Designing a small binder for archaeal ribosomal protein eL20

The binder covers a surface of eL20, a protein of the large ribosomal subunit, where the exposed edge of a β-sheet lies beside a helix. Hydrophobic side chains fill the space between them, and lysine-rich stretches line the rim. Every structure and outcome here is a computed prediction, untested in the laboratory.

Target sequence: MLEVSAMERNAKRFEVSGKFVQKGKEKKFSMEVSAVNENDAAEKVLALFGSRNRLKRRNIAIGELKEVRGEK

Starting binder, 94 residues: DDDGKNIYPEIEGNKVKLFDEDGNLLMSITYEGAEKEEIVRIYDFAYRIVDYVNEYGKKKAKEFIEKEVEKLEEDDGLIRLILNAFYFALSELQ

A model of the two together, with the target as the first chain:
Amino acid sequence: MLEVSAMERNAKRFEVSGKFVQKGKEKKFSMEVSAVNENDAAEKVLALFGSRNRLKRRNIAIGELKEVRGEK
Amino acid sequence: DDDGKNIYPEIEGNKVKLFDEDGNLLMSITYEGAEKEEIVRIYDFAYRIVDYVNEYGKKKAKEFIEKEVEKLEEDDGLIRLILNAFYFALSELQ
Repeated sequence: MLEVSAMERNAKRFEVSGKFVQKGKEKKFSMEVSAVNENDAAEKVLALFGSRNRLKRRNIAIGELKEVRGEK
Repeated sequence: DDDGKNIYPEIEGNKVKLFDEDGNLLMSITYEGAEKEEIVRIYDFAYRIVDYVNEYGKKKAKEFIEKEVEKLEEDDGLIRLILNAFYFALSELQ
């Protein structure tokens, strides 16, 4: 059983930036997510794109992924 | 239905933020490269979701988001990212 509350107790905040291309136009994003580590943060962001679009996860380029310590 | 907490949007150009009633930041996303049509859609969705939360609670708002995500086309990746970010933020709302 996966516990969401356990993630919150150990969660850190990460700023995840990235880019992808749709219809020949580059789009960029930057967002904060709560995650237990960098891999979890990246996975959460990629999951937000969903599996039902043309963008495969390898076609979404995560650019910057940094832990933020409640400052930003 | 839910705990009835209000949320408040702050939408400035290419940035969308949500706050709870105490002023805590629930969500922040910045995007670039959106077409004008996409920006209009983002604003429309953001305000409608906030209205849903504040009028009907987070459960109804999440159902609205689920329905809208199902309507998205394959080329709506930016909109999908933002709607799912709202969904996640509402799931964390107490």

The binder's third strand pairs with the target's edge strand, while its third helix rests against target F20, F29, L48 and F49. Each candidate is made from the template, the best design so far, and compared with it. All swaps are in the binder.

The first candidate is S28R/F88L. Binder S28, in the pairing strand, only grazes target S30, M31 and E32, and F88, in the third helix, brushes target K44. The modelled interaction gets stronger. R28 forms salt bridges with target E15 and E32 and a backbone hydrogen bond with the latter, while L88 lightly touches target L48. A long, positive side chain plausibly suits this acidic spot, although neither swap is tested alone. Both enter the template.

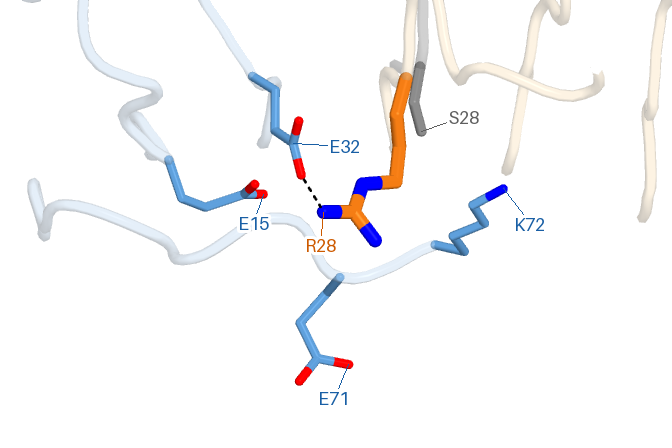
S28R near target E15 and E32, with the old side chain gray, the new one orange and target residues blue. Throughout, dashed lines are the polar contacts of just the one model drawn; the text counts only contacts that most of the models share.

In E35W/R80E, the binder gives up a loop glutamate paired with target K25 and a helix arginine lying against target F49. The predicted effect is neutral, so the template stays. W35 spreads over target Q22, K23, K25 and K27, while E80 contacts target F49 and R52 and hydrogen-bonds to N53. The new contacts may simply offset the lost salt bridge.

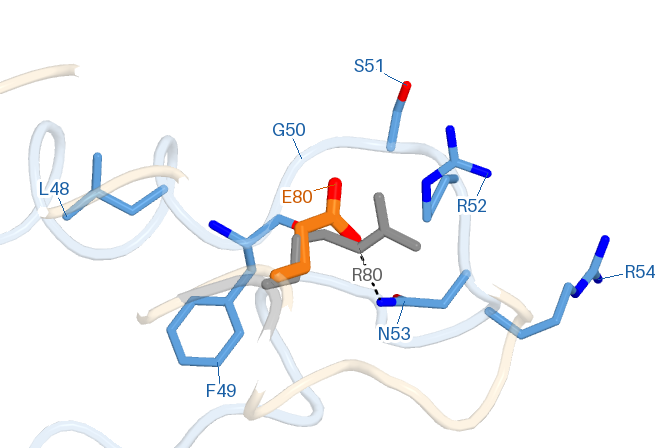
R80E beside target F49, R52 and N53.

E12V/L81F combines a first-strand position lacking steady target contact with a leucine seated on target F29, L48 and F49. The modelled interaction holds level, and neither swap is kept. V12 makes no lasting contact, and F81 adds target M31 to the leucine's partners. The patch seems to accept a larger hydrophobic group without rewarding it.

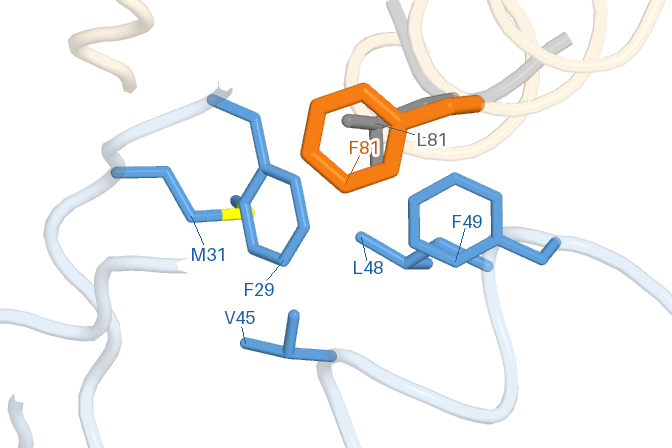
L81F among target F29, M31, L48 and F49.

Next comes E38Y/E74Q. Binder E38, in the first helix, forms a salt bridge with target K27, and loop residue E74 touches target N53. The modelled interaction weakens, and the candidate is dropped. Y38 hydrogen-bonds to target Q22 instead, Q74 has no steady partner, and binder L78 loses its packing on target K27. Removing negative charge beside a basic surface may contribute, as may the disturbed packing.

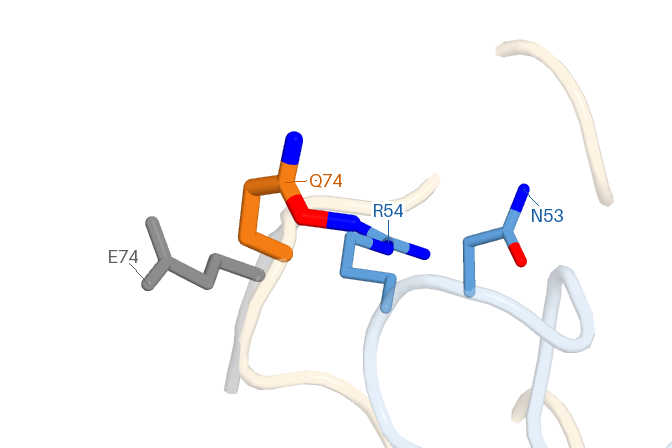
E74Q near target N53 and R54.

E38Q/R80D replaces the same partner of target K27, along with the arginine on target F49. The predicted effect is negligible, leaving the template as it is. Q38 only skims target K27, whose backbone-level pairing is discussed by no side chain change here but which gains a hydrogen bond from the backbone of binder G33, and D80 hydrogen-bonds to target N53. The E38 salt bridge thus appears dispensable in this combination.

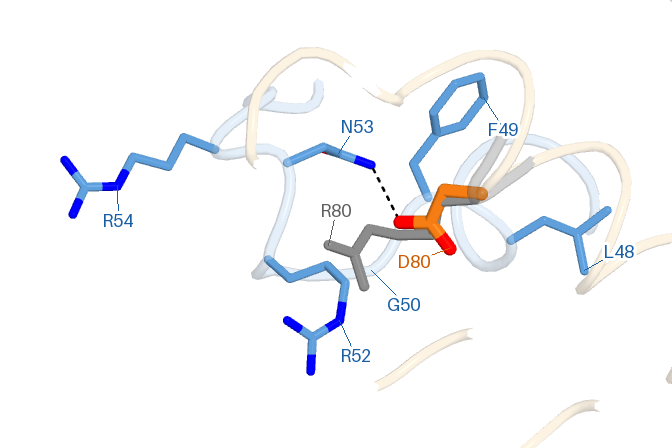
R80D near target F49 and N53.

In T30D/G77S, binder T30 pairs through its backbone with target S30, and G77, early in the third helix, makes a backbone hydrogen bond to target Q22. The predicted effect is positive. D30 keeps the strand pairing, S77 packs against target F20 and Q22, and binder E38 gains a hydrogen bond to that glutamine. Serine may fill space that glycine leaves empty, but the credit cannot be divided. This candidate becomes the template, retaining R28 and L88.

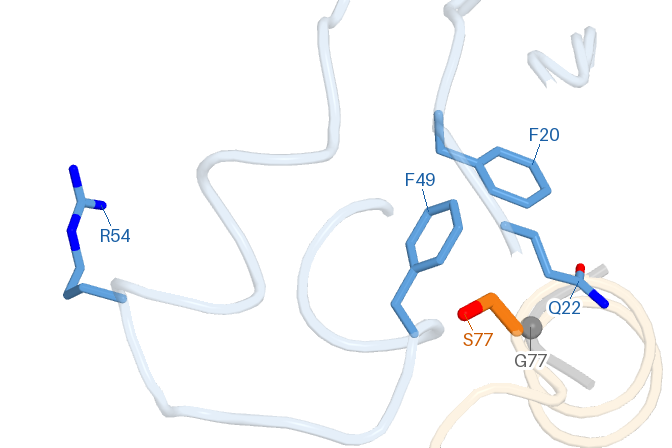
G77S beside target F20 and Q22.

Y31V/A85G shrinks a strand residue that grazes target K28 and F29 and a helix residue that grazes target M31 and L48. The modelled interaction gets weaker, and the template stands. V31 keeps its light contacts, G85 brushes only target L48, and binder L81 comes away from target F29. The smaller side chains may give the hydrophobic interface less support, and glycine also tends to destabilize helices.

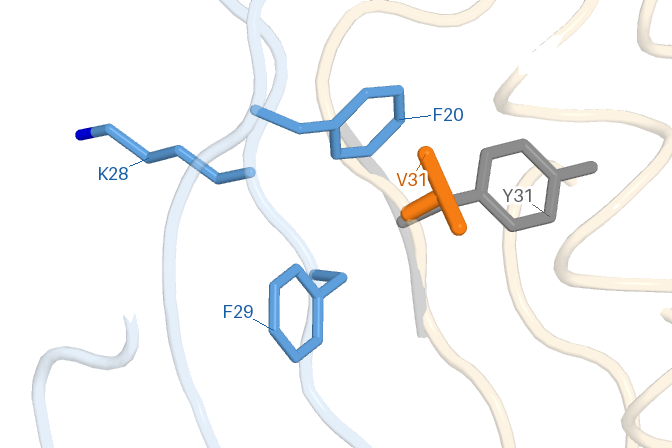
Y31V near target F20, K28 and F29.

Y31V/D76E pairs the same tyrosine swap with one at a loop aspartate in faint contact with target Q22. The predicted effect is negative, so both are discarded. The new residues touch much what the old ones do, but binder D75 loses its backbone bond to target Q22, and S77 and L78 lose packing on target Q22 and K27, respectively. The shared swap suggests that Y31 helps position its neighbours.

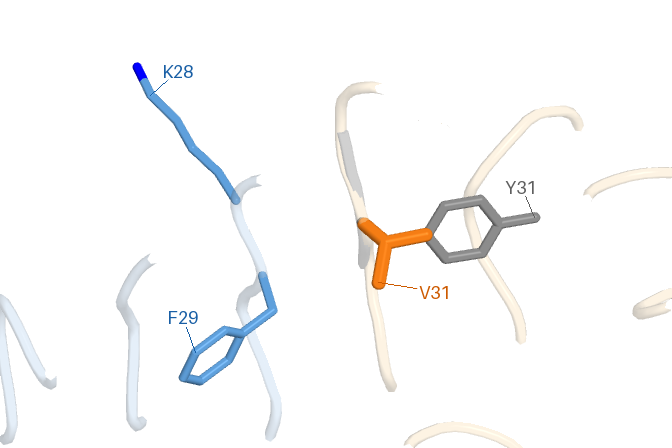
Y31V beside target K28 and F29.

E66D/Q94R alters the second helix and the binder's C-terminus, neither at a position with steady target contact. The modelled interaction becomes weaker, and the template is unchanged. R94 just reaches target V4, D66 still has no partner, and binder S77 stops packing on target Q22. These small differences do not clearly explain the result.

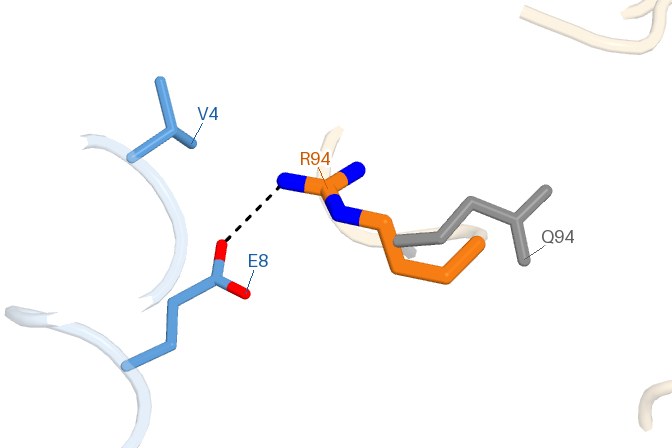
Q94R near target V4 and E8.

N6K/D76E changes a loop asparagine with no lasting target contact and, again, the aspartate that brushes target Q22. The predicted effect is neutral, and neither is adopted. K6 finds no partner, E76 still brushes target Q22, and binder S77 trades packing on that residue for a backbone hydrogen bond. Since D76E is tolerated here, Y31V is the likelier cause of the loss in Y31V/D76E.

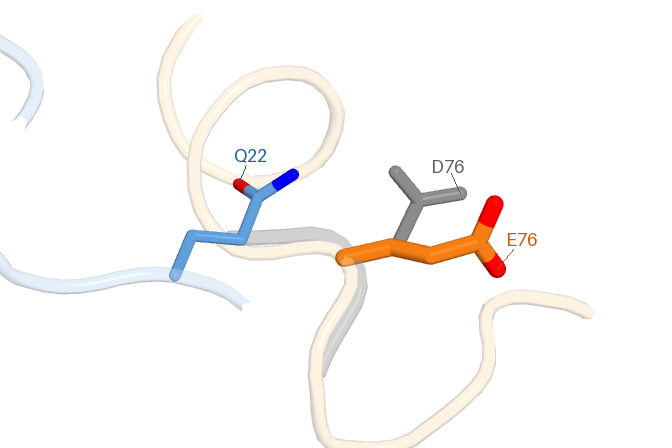
D76E beside target Q22.

L78N/E92K acts on both ends of the third helix. Binder L78 packs against target F20 and K27 and bonds through its backbone to Q22, while E92 contacts target E8 and forms a salt bridge with K44. The modelled interaction gets far weaker, and the candidate is rejected. No reliable pose emerges, so new contacts cannot be assigned. Asparagine probably serves the hydrophobic site poorly, and lysine could repel target K44; either or both may be responsible.

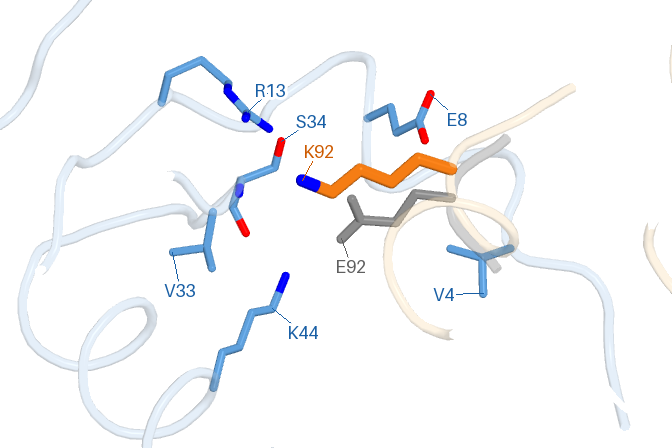
E92K, overlaid on the template's pose, near target E8 and K44.

L26Q/E32K concerns the pairing strand, where binder L26 grazes target R13 and binder E32 both packs against target K28 and pairs with its backbone. The modelled interaction is about as strong as before, and the template remains. Q26 has no steady contact, while K32 loses the packing but keeps the backbone bond. Charge reversal is probably tolerated because strand pairing relies on main-chain atoms.

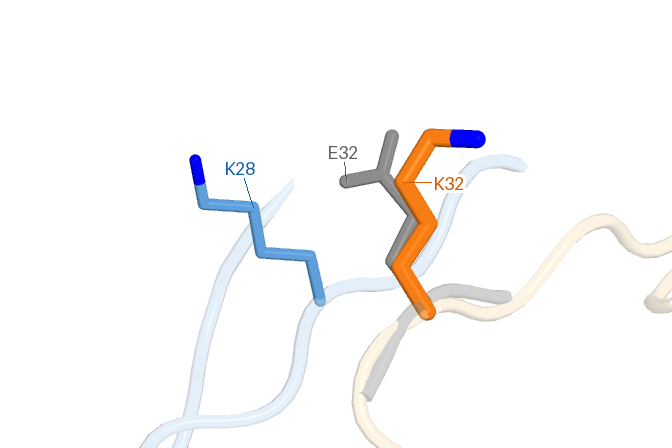
E32K opposite target K28.

In E38D/N84Y, the binder's glutamate engages target Q22 and K27, and its asparagine rests on target L48 and hydrogen-bonds to that residue's backbone. The predicted effect is strongly negative, and the swaps are set aside. The pose shifts: D38 pairs with target K23, Y84 touches target L48 without the hydrogen bond, and binder D75, S77 and L78 lose contacts around target Q22 and K27. Given the earlier tolerance of E38Q, the bulky tyrosine is the likelier culprit, though it is not isolated.

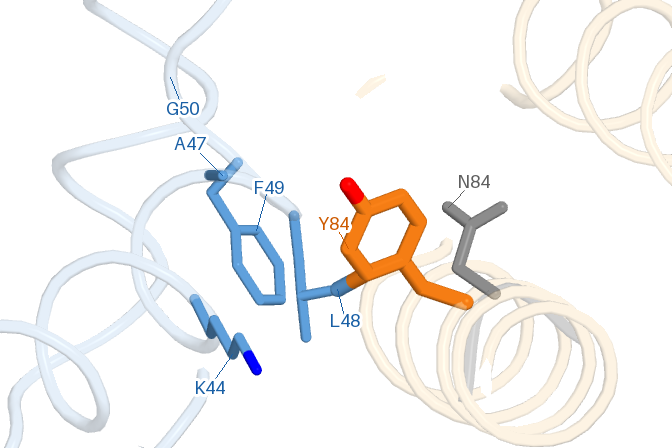
N84Y near target K44, L48 and F49.

L78H/N84L replaces the leucine on target F20 and K27 and the asparagine bonded to target L48. The modelled interaction weakens sharply, so the template is retained. H78 contacts target F20, Q22 and K27, and L84 contacts target L48 and F49, but the pose moves and binder E35 and E38 lose their salt bridges. Leucine cannot supply asparagine's side-chain hydrogen bond, which may help align the helix; the more polar histidine could also be at fault.

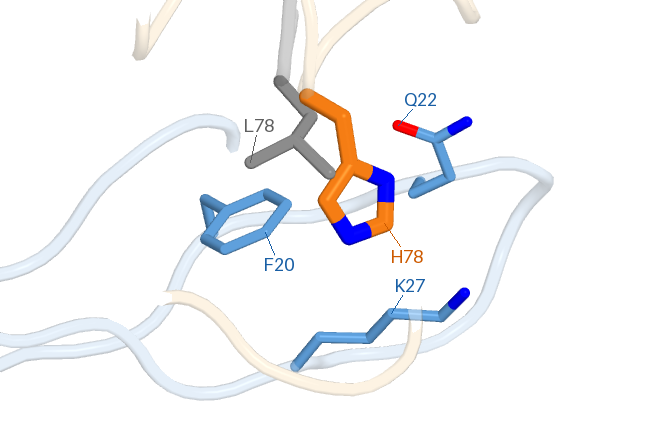
L78H among target F20, Q22 and K27.

E32R/L81F revisits the binder glutamate paired with target K28 and the leucine on target F29, L48 and F49. The predicted effect is neutral, and the template does not change. R32 preserves the backbone bond, and F81 again reaches target M31, reinforcing the inference that both positions allow some variation.

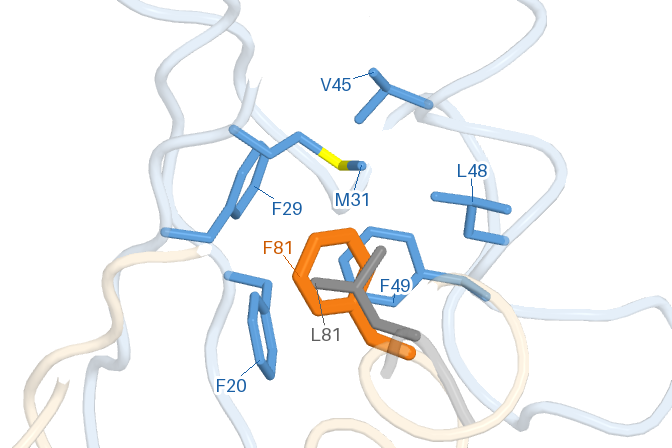
L81F against target F29, M31, L48 and F49.

R80K/A85V changes the arginine lying on target F49 and the alanine in light contact with target M31 and L48. The predicted effect is negative, and neither swap is kept. K80 contacts target N53 instead, V85 and binder L81 pack on target M31, and binder L78 leaves target K27. Because acidic residues are tolerated at binder position 80, the branched valine may be nudging the helix, though this remains uncertain.

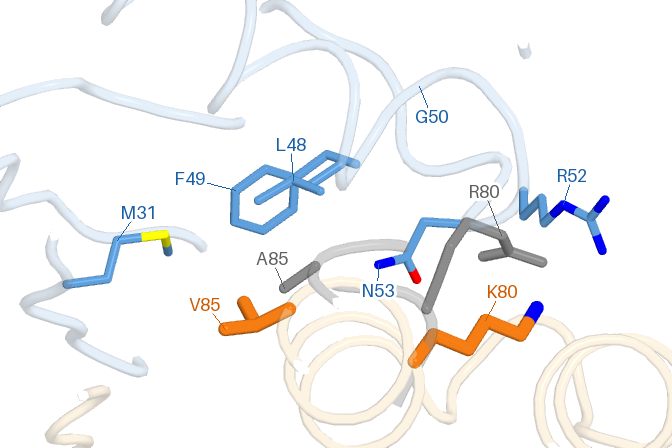
R80K/A85V near target M31, L48, F49 and N53.

The best design overall is S28R/T30D/G77S/F88L, with a confidently modelled interface and a predicted interaction far stronger than that of the start.

Final binder: DDDGKNIYPEIEGNKVKLFDEDGNLLMRIDYEGAEKEEIVRIYDFAYRIVDYVNEYGKKKAKEFIEKEVEKLEEDDSLIRLILNAFYLALSELQ

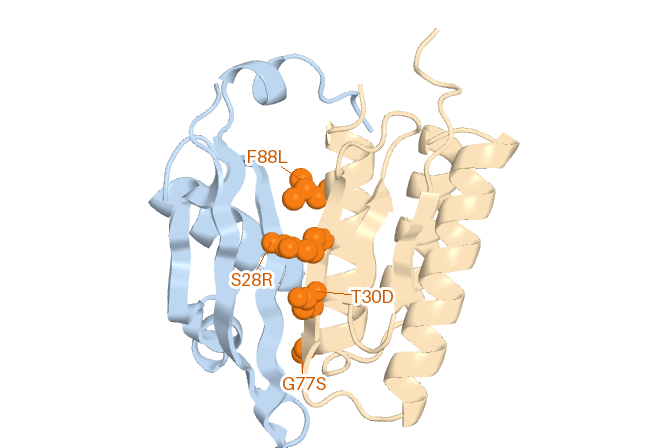
The whole final complex, with the target pale blue, the binder pale orange and side chains that differ from the start as orange spheres.

For this target, the predictions favor a strand that pairs with the backbone of target K28, S30 and E32, with arginine at binder position 28 facing the acidic spot and tyrosine retained at 31. Alongside it, they favor a helix carrying serine at 77 and leucine at 78 against target F20, leucine or phenylalanine at 81 on the hydrophobic patch, asparagine at 84 bonded to target L48, alanine at 85, leucine at 88 and glutamate at 92 opposite target K44. Acidic residues complement the lysine rim, while binder positions 32, 35 and 80 appear flexible. The changes to avoid, each seen only in combination, are polar residues at 78, bulky or hydrophobic ones at 84, valine at 31, glycine or valine at 85, and positive charge at 92.